The target is a PadR family transcriptional regulator from Dielma fastidiosa.

Target sequence: MKKRIVSPVLVYVMLLFSFYKANIPNDNLISLTLSNIDITIELGNNEYRYWMEVMLTMARERFQTLTEQMFYILLCLREECCGTDIMAKVKQLSDGRVMVGPGTLYNLLENFVLADLIVETKVEGRKRSYIITEAGQQALADEVQRLKCLIHDYQKPII

Starting minibinder sequence: MGEELRYNLDEFAETGEVRYLVRAKRVLREMEKYYAEKGELEEFLRRYPDSIEQFMMQFAEHMAQ

This is the structural model for those sequences.
Amino acid sequence: MKKRIVSPVLVYVMLLFSFYKANIPNDNLISLTLSNIDITIELGNNEYRYWMEVMLTMARERFQTLTEQMFYILLCLREECCGTDIMAKVKQLSDGRVMVGPGTLYNLLENFVLADLIVETKVEGRKRSYIITEAGQQALADEVQRLKCLIHDYQKPII
Amino acid sequence: MGEELRYNLDEFAETGEVRYLVRAKRVLREMEKYYAEKGELEEFLRRYPDSIEQFMMQFAEHMAQ
Repeated sequence: MKKRIVSPVLVYVMLLFSFYKANIPNDNLISLTLSNIDITIELGNNEYRYWMEVMLTMARERFQTLTEQMFYILLCLREECCGTDIMAKVKQLSDGRVMVGPGTLYNLLENFVLADLIVETKVEGRKRSYIITEAGQQALADEVQRLKCLIHDYQKPII
Repeated sequence: MGEELRYNLDEFAETGEVRYLVRAKRVLREMEKYYAEKGELEEFLRRYPDSIEQFMMQFAEHMAQ
């Protein structure tokens, strides 16, 4: 896949998305836009913390619903676990219905860490182990609730 | 800390491997904590503006894929 360098325009689009979700006044956004050709944005304490939190929120939006692979990986990580054990546990828990190869697994794990859904531990030197965070447990609980709603709706009469 | 941050951002730019972005995020958070605990977060922002901007751009690009 061809990689593109992030431009000031992409940063601007990200800020617009964040403005919409964070309800930031348009005047503040316009000021950032007019000065953003020079990426040296004057960031103070509150602006820096705000934008870092916005970026974490963006990362987590990718996980508002979970694929089966994501669900079982997070479920396994309710206990500290290394990558090879995760692959075996996902297959075991799903009775063979769901499998994750090493490349896909480590890509998902790294994106979960980036979104703070799991944290990497240093229990075993060169082996990397992970455990779920409070945010990751909330993502699991939200997905379970979503699925319960789907099952309930399926049982409704269609009119 | 500054050198480690720049190394991982450069490696992510060159390879595209997410692990470098993850490492850069961790280093940036550690730097932020170090300066914030000393009441010097504005000094952090002044000292590393290029690296902070690079991280924000690379993070946003990755999330937009």

All structures and binding effects here are model predictions, and experiments might show something different.

What's the binding verdict on arginine in place of the binder's Glu53? Favorable: predicted binding is stronger. Glu53, in helix 4, has no steady target contact, whereas arginine grazes the target's Ile39 and Ile41. Binder Met63 meanwhile loses target Arg62. The longer reach or reversed charge may help, though such light contacts leave the cause uncertain. This mutant becomes the template, the best design so far and the base for further edits.

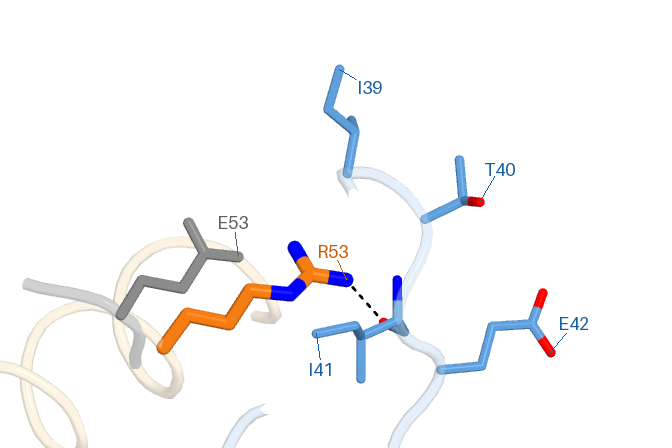
Arginine (orange) in place of binder Glu53 (gray), with target Ile39, Thr40, Ile41 and Glu42 (blue). Throughout, dashed lines are the polar contacts of just the one model drawn; a bond that most other predictions lack is treated as absent in the text.

Do tyrosine in place of Gln54 and methionine in place of Glu61 leave the binder's affinity unchanged? No, predicted affinity increases. Neither new helix 4 side chain steadily touches the target, and Glu61's faint contact with target Tyr12 and Leu16 disappears. Binder Leu45 and Ile52, however, now rest against target Leu43, suggesting an indirect benefit. Neither edit can be credited alone, and both enter the template.

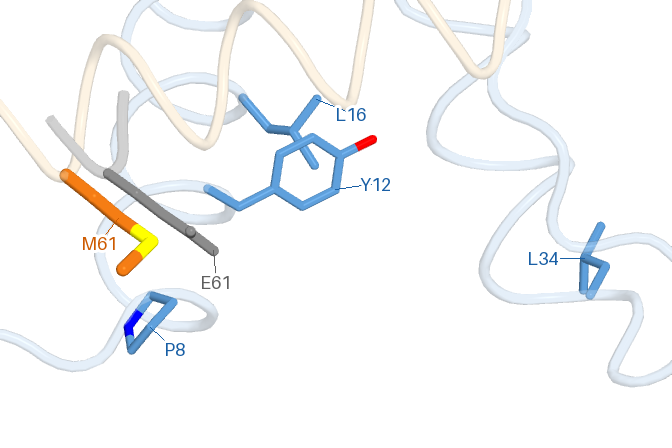
Methionine in place of binder Glu61, with target Pro8, Tyr12, Leu16 and Leu34.

Does phenylalanine in place of the template's Leu41 make it a weaker binder? No, a stronger one is predicted. Leucine, in helix 3, only brushes target Asn45 and Arg49, while phenylalanine settles against Asn45 and Tyr48. Its broad ring probably covers this patch better, outweighing the contact lost between binder Leu45 and target Leu43. The edit is kept.

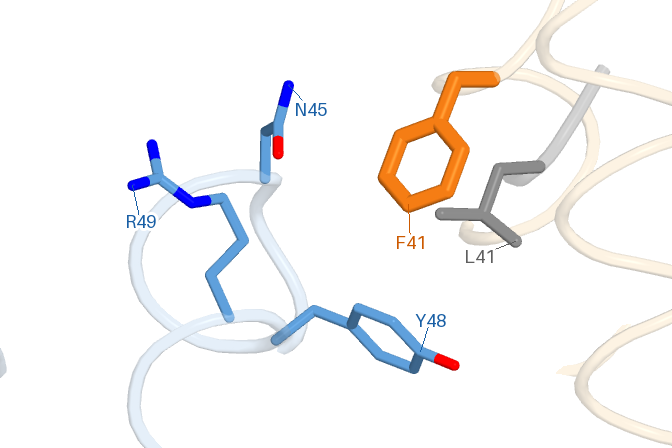
Phenylalanine in place of binder Leu41, with target Asn45, Tyr48 and Arg49.

Were the binder to carry tryptophan in place of Leu21, how would it fare? Likely far worse than the template. Leu21, in helix 2, lies against target Leu114, but the mutant cannot be placed reliably on the target. The large indole may not fit a space that suits leucine, which stays.

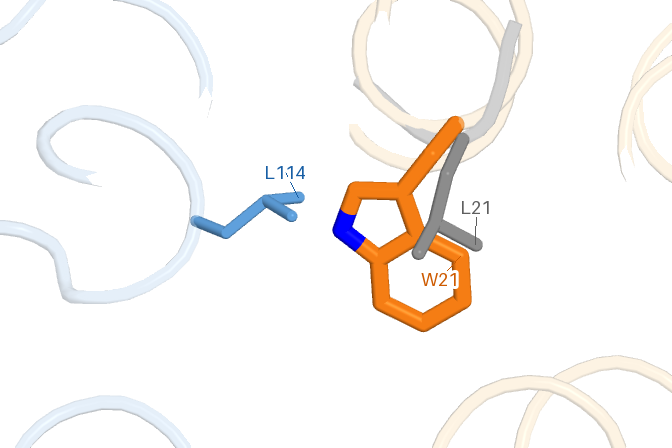
Tryptophan in place of binder Leu21, overlaid on the template's pose, with target Leu114.

Does histidine in place of binder Phe44 damage binding? It does; predicted binding suffers badly. Phe44, in helix 3, leans on target Tyr48, and with histidine no dependable bound arrangement emerges. A smaller, more polar ring seems a poor substitute in this hydrophobic contact, so the edit is dropped.

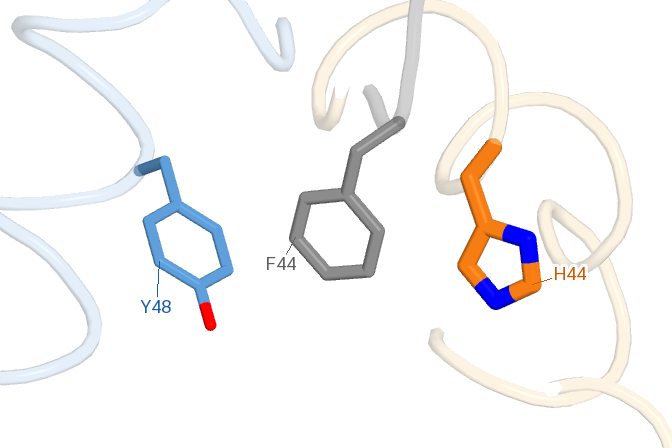
Histidine in place of binder Phe44, overlaid on the template's pose, with target Tyr48.

What's the verdict on methionine in place of binder Leu21? Unfavorable: weaker predicted binding. Methionine still meets target Leu114, but the binder shifts. Its Arg53 and Met56 lose target Leu43 and Met52, respectively, while its Leu45 and Phe55 gain target Leu43 and Met55. Together with the tryptophan result, this suggests that leucine's compact, branched shape matters beyond its hydrophobicity. Leu21 stays.

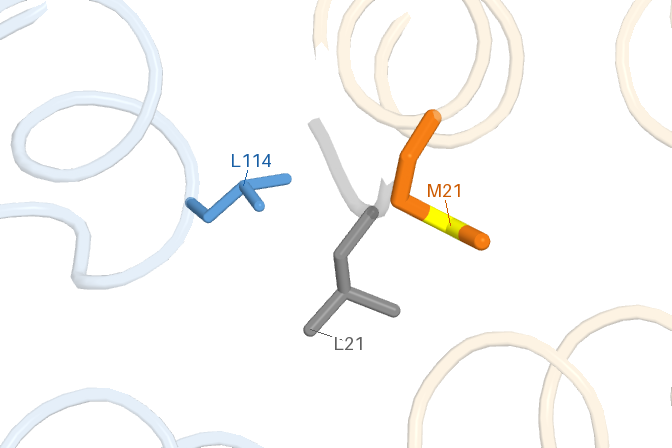
Methionine in place of binder Leu21, with target Leu114.

Does valine in place of Leu28 leave the binder's affinity intact? No, modelled affinity drops. Leu28 reaches from helix 2 to target Met52, whereas valine merely skims target Tyr48. The binder moves, its Phe55 gaining target Met55 and its Lys25 losing a hydrogen bond to the backbone of target Val113. Valine is probably too short to fill the space and is not kept.

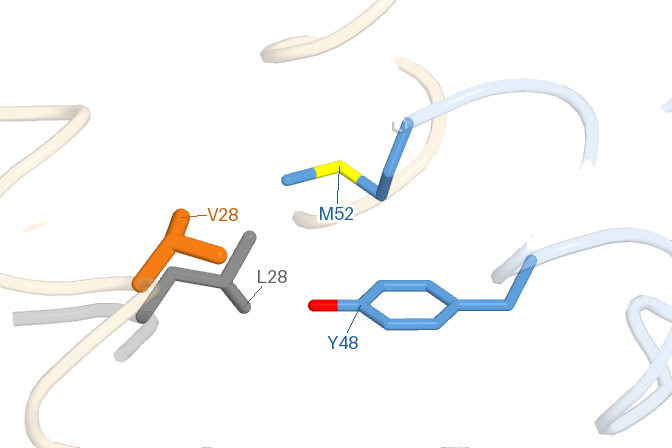
Valine in place of binder Leu28, with target Tyr48 and Met52.

Does tyrosine in place of the template's Leu9 make it a weaker binder? Yes, it is predicted to be much weaker. Neither residue at this helix 1 position holds a target contact, and a new salt bridge from binder Arg26 to target Glu120 does not explain the loss. Leucine, which stays, may support the binder's own fold.

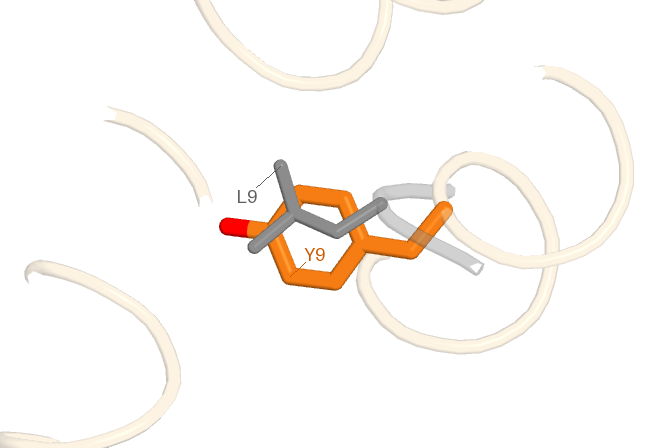
Tyrosine in place of binder Leu9, with no target residue near enough to draw.

Were the binder to carry glutamate in place of Leu9, how would it fare? Likely far worse than the template. Glutamate also stays clear of the target, while binder Met63 gains target Arg62 and binder Met56 loses target Met52. Poor results with both a bulky ring and a charge fit an internal packing role for Leu9, which is retained.

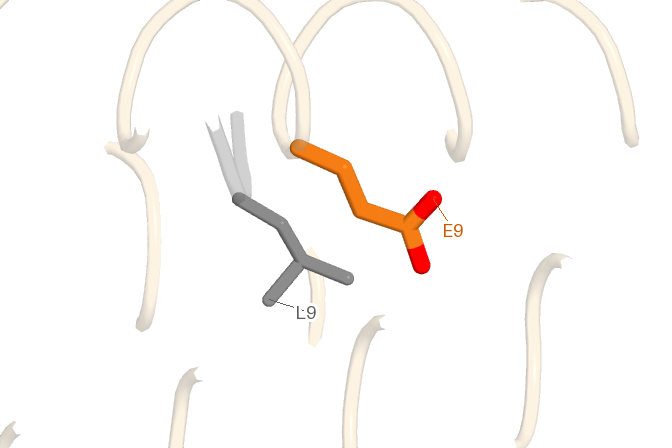
Glutamate in place of binder Leu9, with no target residue near enough to draw.

Does serine in place of binder Glu32 damage binding? It does; computed binding suffers. Glu32, in helix 2, both lies against target Tyr48 and hydrogen bonds to it, while serine hardly reaches it. Binder Lys25 also loses its bond to target Val113. A polar group apparently needs enough length to be useful here, so glutamate stays.

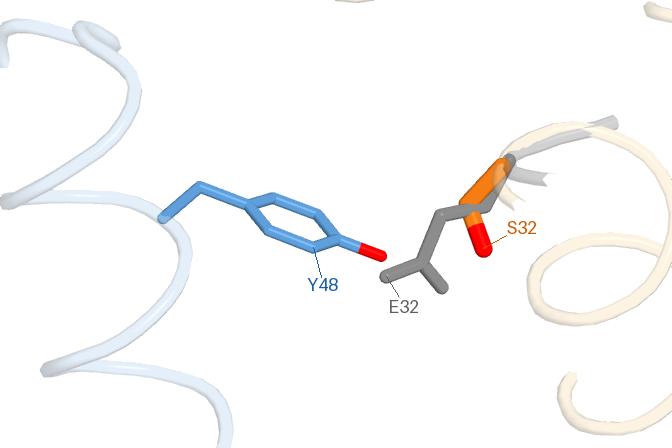
Serine in place of binder Glu32, with target Tyr48.

What's the binding verdict on methionine in place of binder Arg6? Unfavorable: weaker binding is expected. Neither side chain makes lasting target contact from helix 1, yet the pose changes and binder Leu28 parts from target Met52. The effect looks indirect, perhaps arising from the lost charge or altered helix packing. The edit is discarded.

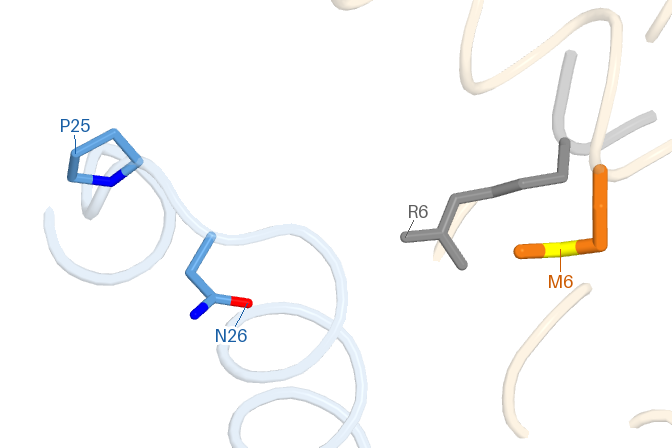
Methionine in place of binder Arg6, with target Pro25 and Asn26.

Do isoleucine in place of Leu9 and tyrosine in place of Arg19 leave the binder's affinity intact? No, predicted affinity drops sharply. In the template, Leu9 is off the interface and Arg19, in helix 2, just grazes target Glu110. The mutant has no trustworthy pose to compare. Position 9 has already proved sensitive, but either edit could be responsible, and neither is kept.

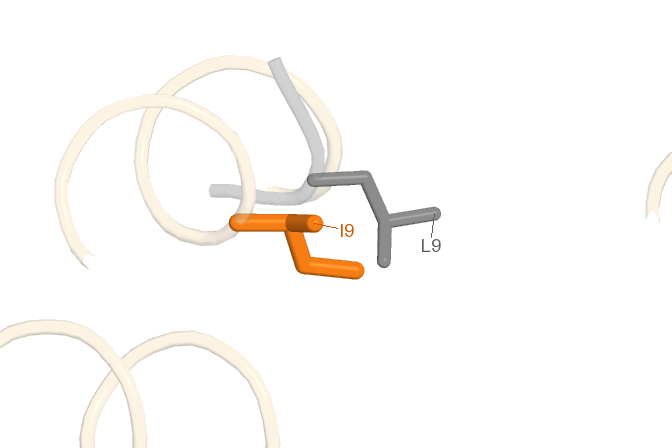
Isoleucine in place of binder Leu9, overlaid on the template's pose, with no target residue nearby.

Does tyrosine in place of the template's Phe44 make it a weaker binder? Yes, weaker in the prediction. Tyrosine preserves the packing against target Tyr48 and adds a hydrogen bond to it, but binder Lys25 loses its bond to target Val113. As with histidine, a more polar ring seems unwelcome, and a new hydrogen bond need not be a net gain. Phe44 stays.

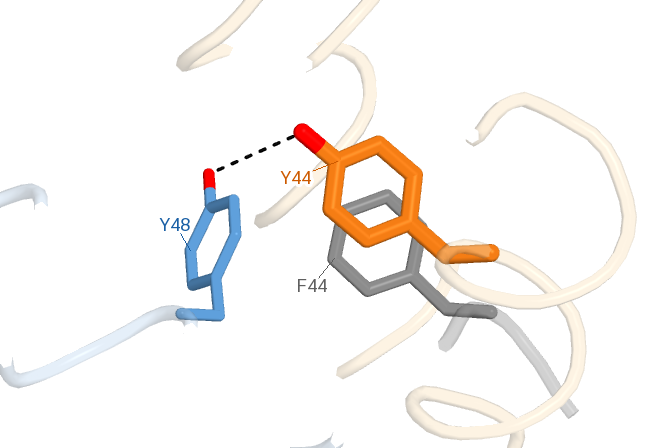
Tyrosine in place of binder Phe44, with target Tyr48.

Were the binder to carry phenylalanine in place of Ile52, how would it fare? Likely much worse than the template. Ile52, in helix 4, sits against target Leu43 and Tyr48; phenylalanine adds Trp51, Met52 and Met55. However, the binder shifts: although its Leu45 gains target Leu43, its Arg53 loses that residue, and its Phe55 and Met56 both lose target Met52. The ring appears to win contacts by displacing its neighbors, and is rejected.

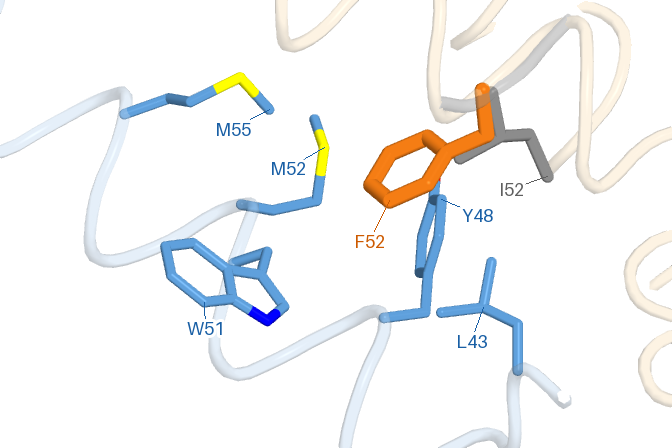
Phenylalanine in place of binder Ile52, with the template overlaid on the new pose and target Leu43, Tyr48, Trp51, Met52 and Met55.

Do leucine in place of binder Asp50 and glycine in place of binder Ala60 damage binding? They do; predicted binding suffers. In helix 4, leucine finds target Ile39 where aspartate has no steady partner, while glycine trades alanine's packing against target Val11 for a glancing touch on Met58. The binder repositions, its Leu45 exchanging target Gly44 for Leu43 and its Phe55 leaving target Met52. Its Arg53 gains a hydrogen bond to the target's Glu42 backbone and a salt bridge with Glu47. Glycine may loosen the helix, but the two effects cannot be separated, and both edits are dropped.

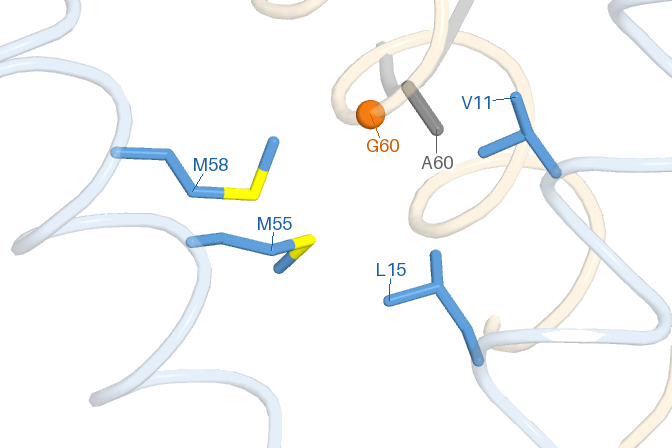
Glycine in place of binder Ala60, with target Val11, Leu15, Met55 and Met58.

What's the verdict on leucine in place of binder Met61? Indifferent: no real change in predicted binding. Leucine reaches from helix 4 to target Tyr12, whereas methionine has no persistent contact. This extra packing seems to add little, and the template keeps methionine.

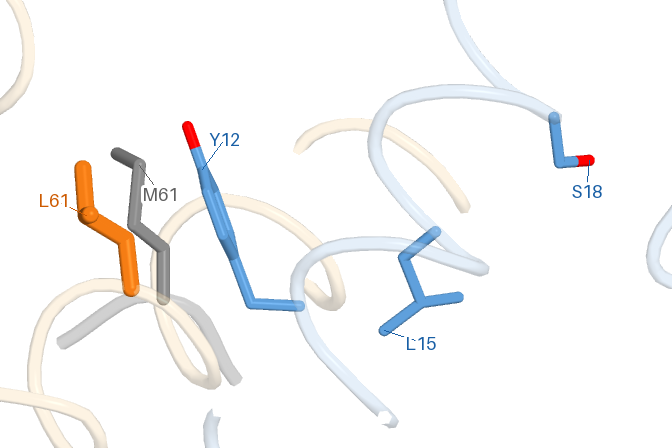
Leucine in place of binder Met61, with target Tyr12, Leu15 and Ser18.

Do lysine in place of Glu32 and arginine in place of Met63 leave the binder's affinity intact? No, computed affinity falls steeply. In the template, Glu32 hydrogen bonds to target Tyr48, and Met63, in helix 4, nestles among target Met58, Ala59 and Leu114. The mutant yields no reliable pose. Reversing one charge or introducing another into a hydrophobic patch could each be costly, and neither edit is adopted.

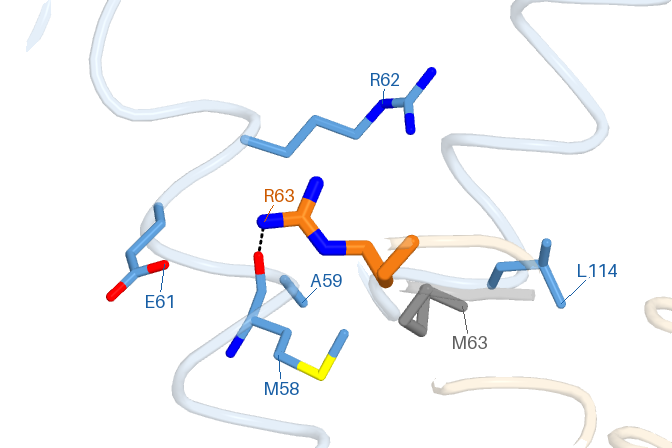
Arginine in place of binder Met63, with target Met58, Ala59, Glu61, Arg62 and Leu114.

Does lysine in place of the template's Arg29 make it a weaker binder? No, predicted binding is essentially unchanged. Arg29, in helix 2, only brushes target Asp116 in the template, and lysine makes no steady contact. There is probably little to lose, and the positive charge is preserved. Arginine stays.

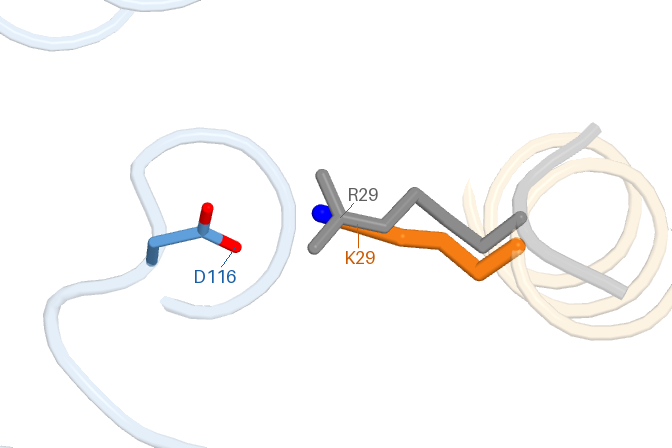
Lysine in place of binder Arg29, with target Asp116.

Were the binder to carry glycine in place of Ala13, how would it fare? Likely on par with the template. Neither residue consistently touches the target, and this spot in helix 1 apparently tolerates losing a methyl group. With no clear gain, alanine remains.

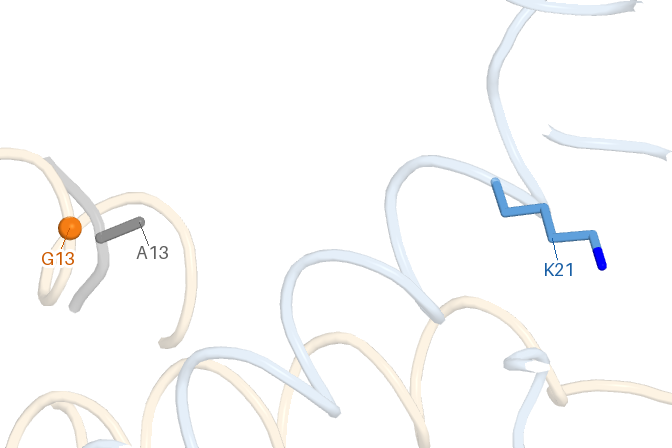
Glycine in place of binder Ala13, with target Lys21.

The best design overall carries phenylalanine in place of Leu41, arginine in place of Glu53, tyrosine in place of Gln54 and methionine in place of Glu61. It is predicted to bind far better than the starting design, with a confidently modelled interface.

Final sequence: MGEELRYNLDEFAETGEVRYLVRAKRVLREMEKYYAEKGEFEEFLRRYPDSIRYFMMQFAMHMAQ

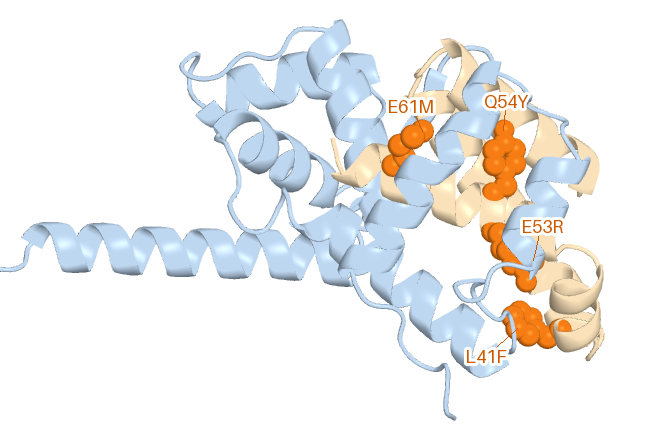
The final complex, with the target pale blue, the binder pale orange and the changed side chains as orange spheres.

The predictions favor a binder that covers this target's hydrophobic surface with closely fitted side chains. Around target Tyr48, that means phenylalanines at binder positions 41 and 44, aliphatic Leu45 and Ile52, and Glu32, which is long enough to form a hydrogen bond. Binder Leu28, Phe55 and Met56 cover target Met52, while binder Leu21, Val22, Phe59 and Met63 gather around target Leu114.

Long polar side chains complete the modelled interface. Arginine is favored over glutamate at binder position 53, where it ends up hydrogen bonding to the backbone of target Ile41. Binder Lys25 engages target Asp116 and the Val113 backbone, and binder His62 bonds to target Asn111, though no mutant tests either directly.

The predictions argue against extra bulk at binder positions 21 and 52, shorter side chains at 28 and 32, and polar rings at 44. They also favor keeping binder Arg6 and Leu9 despite their lack of steady target contact, and avoiding new contacts that come at the cost of the packing around target Met52.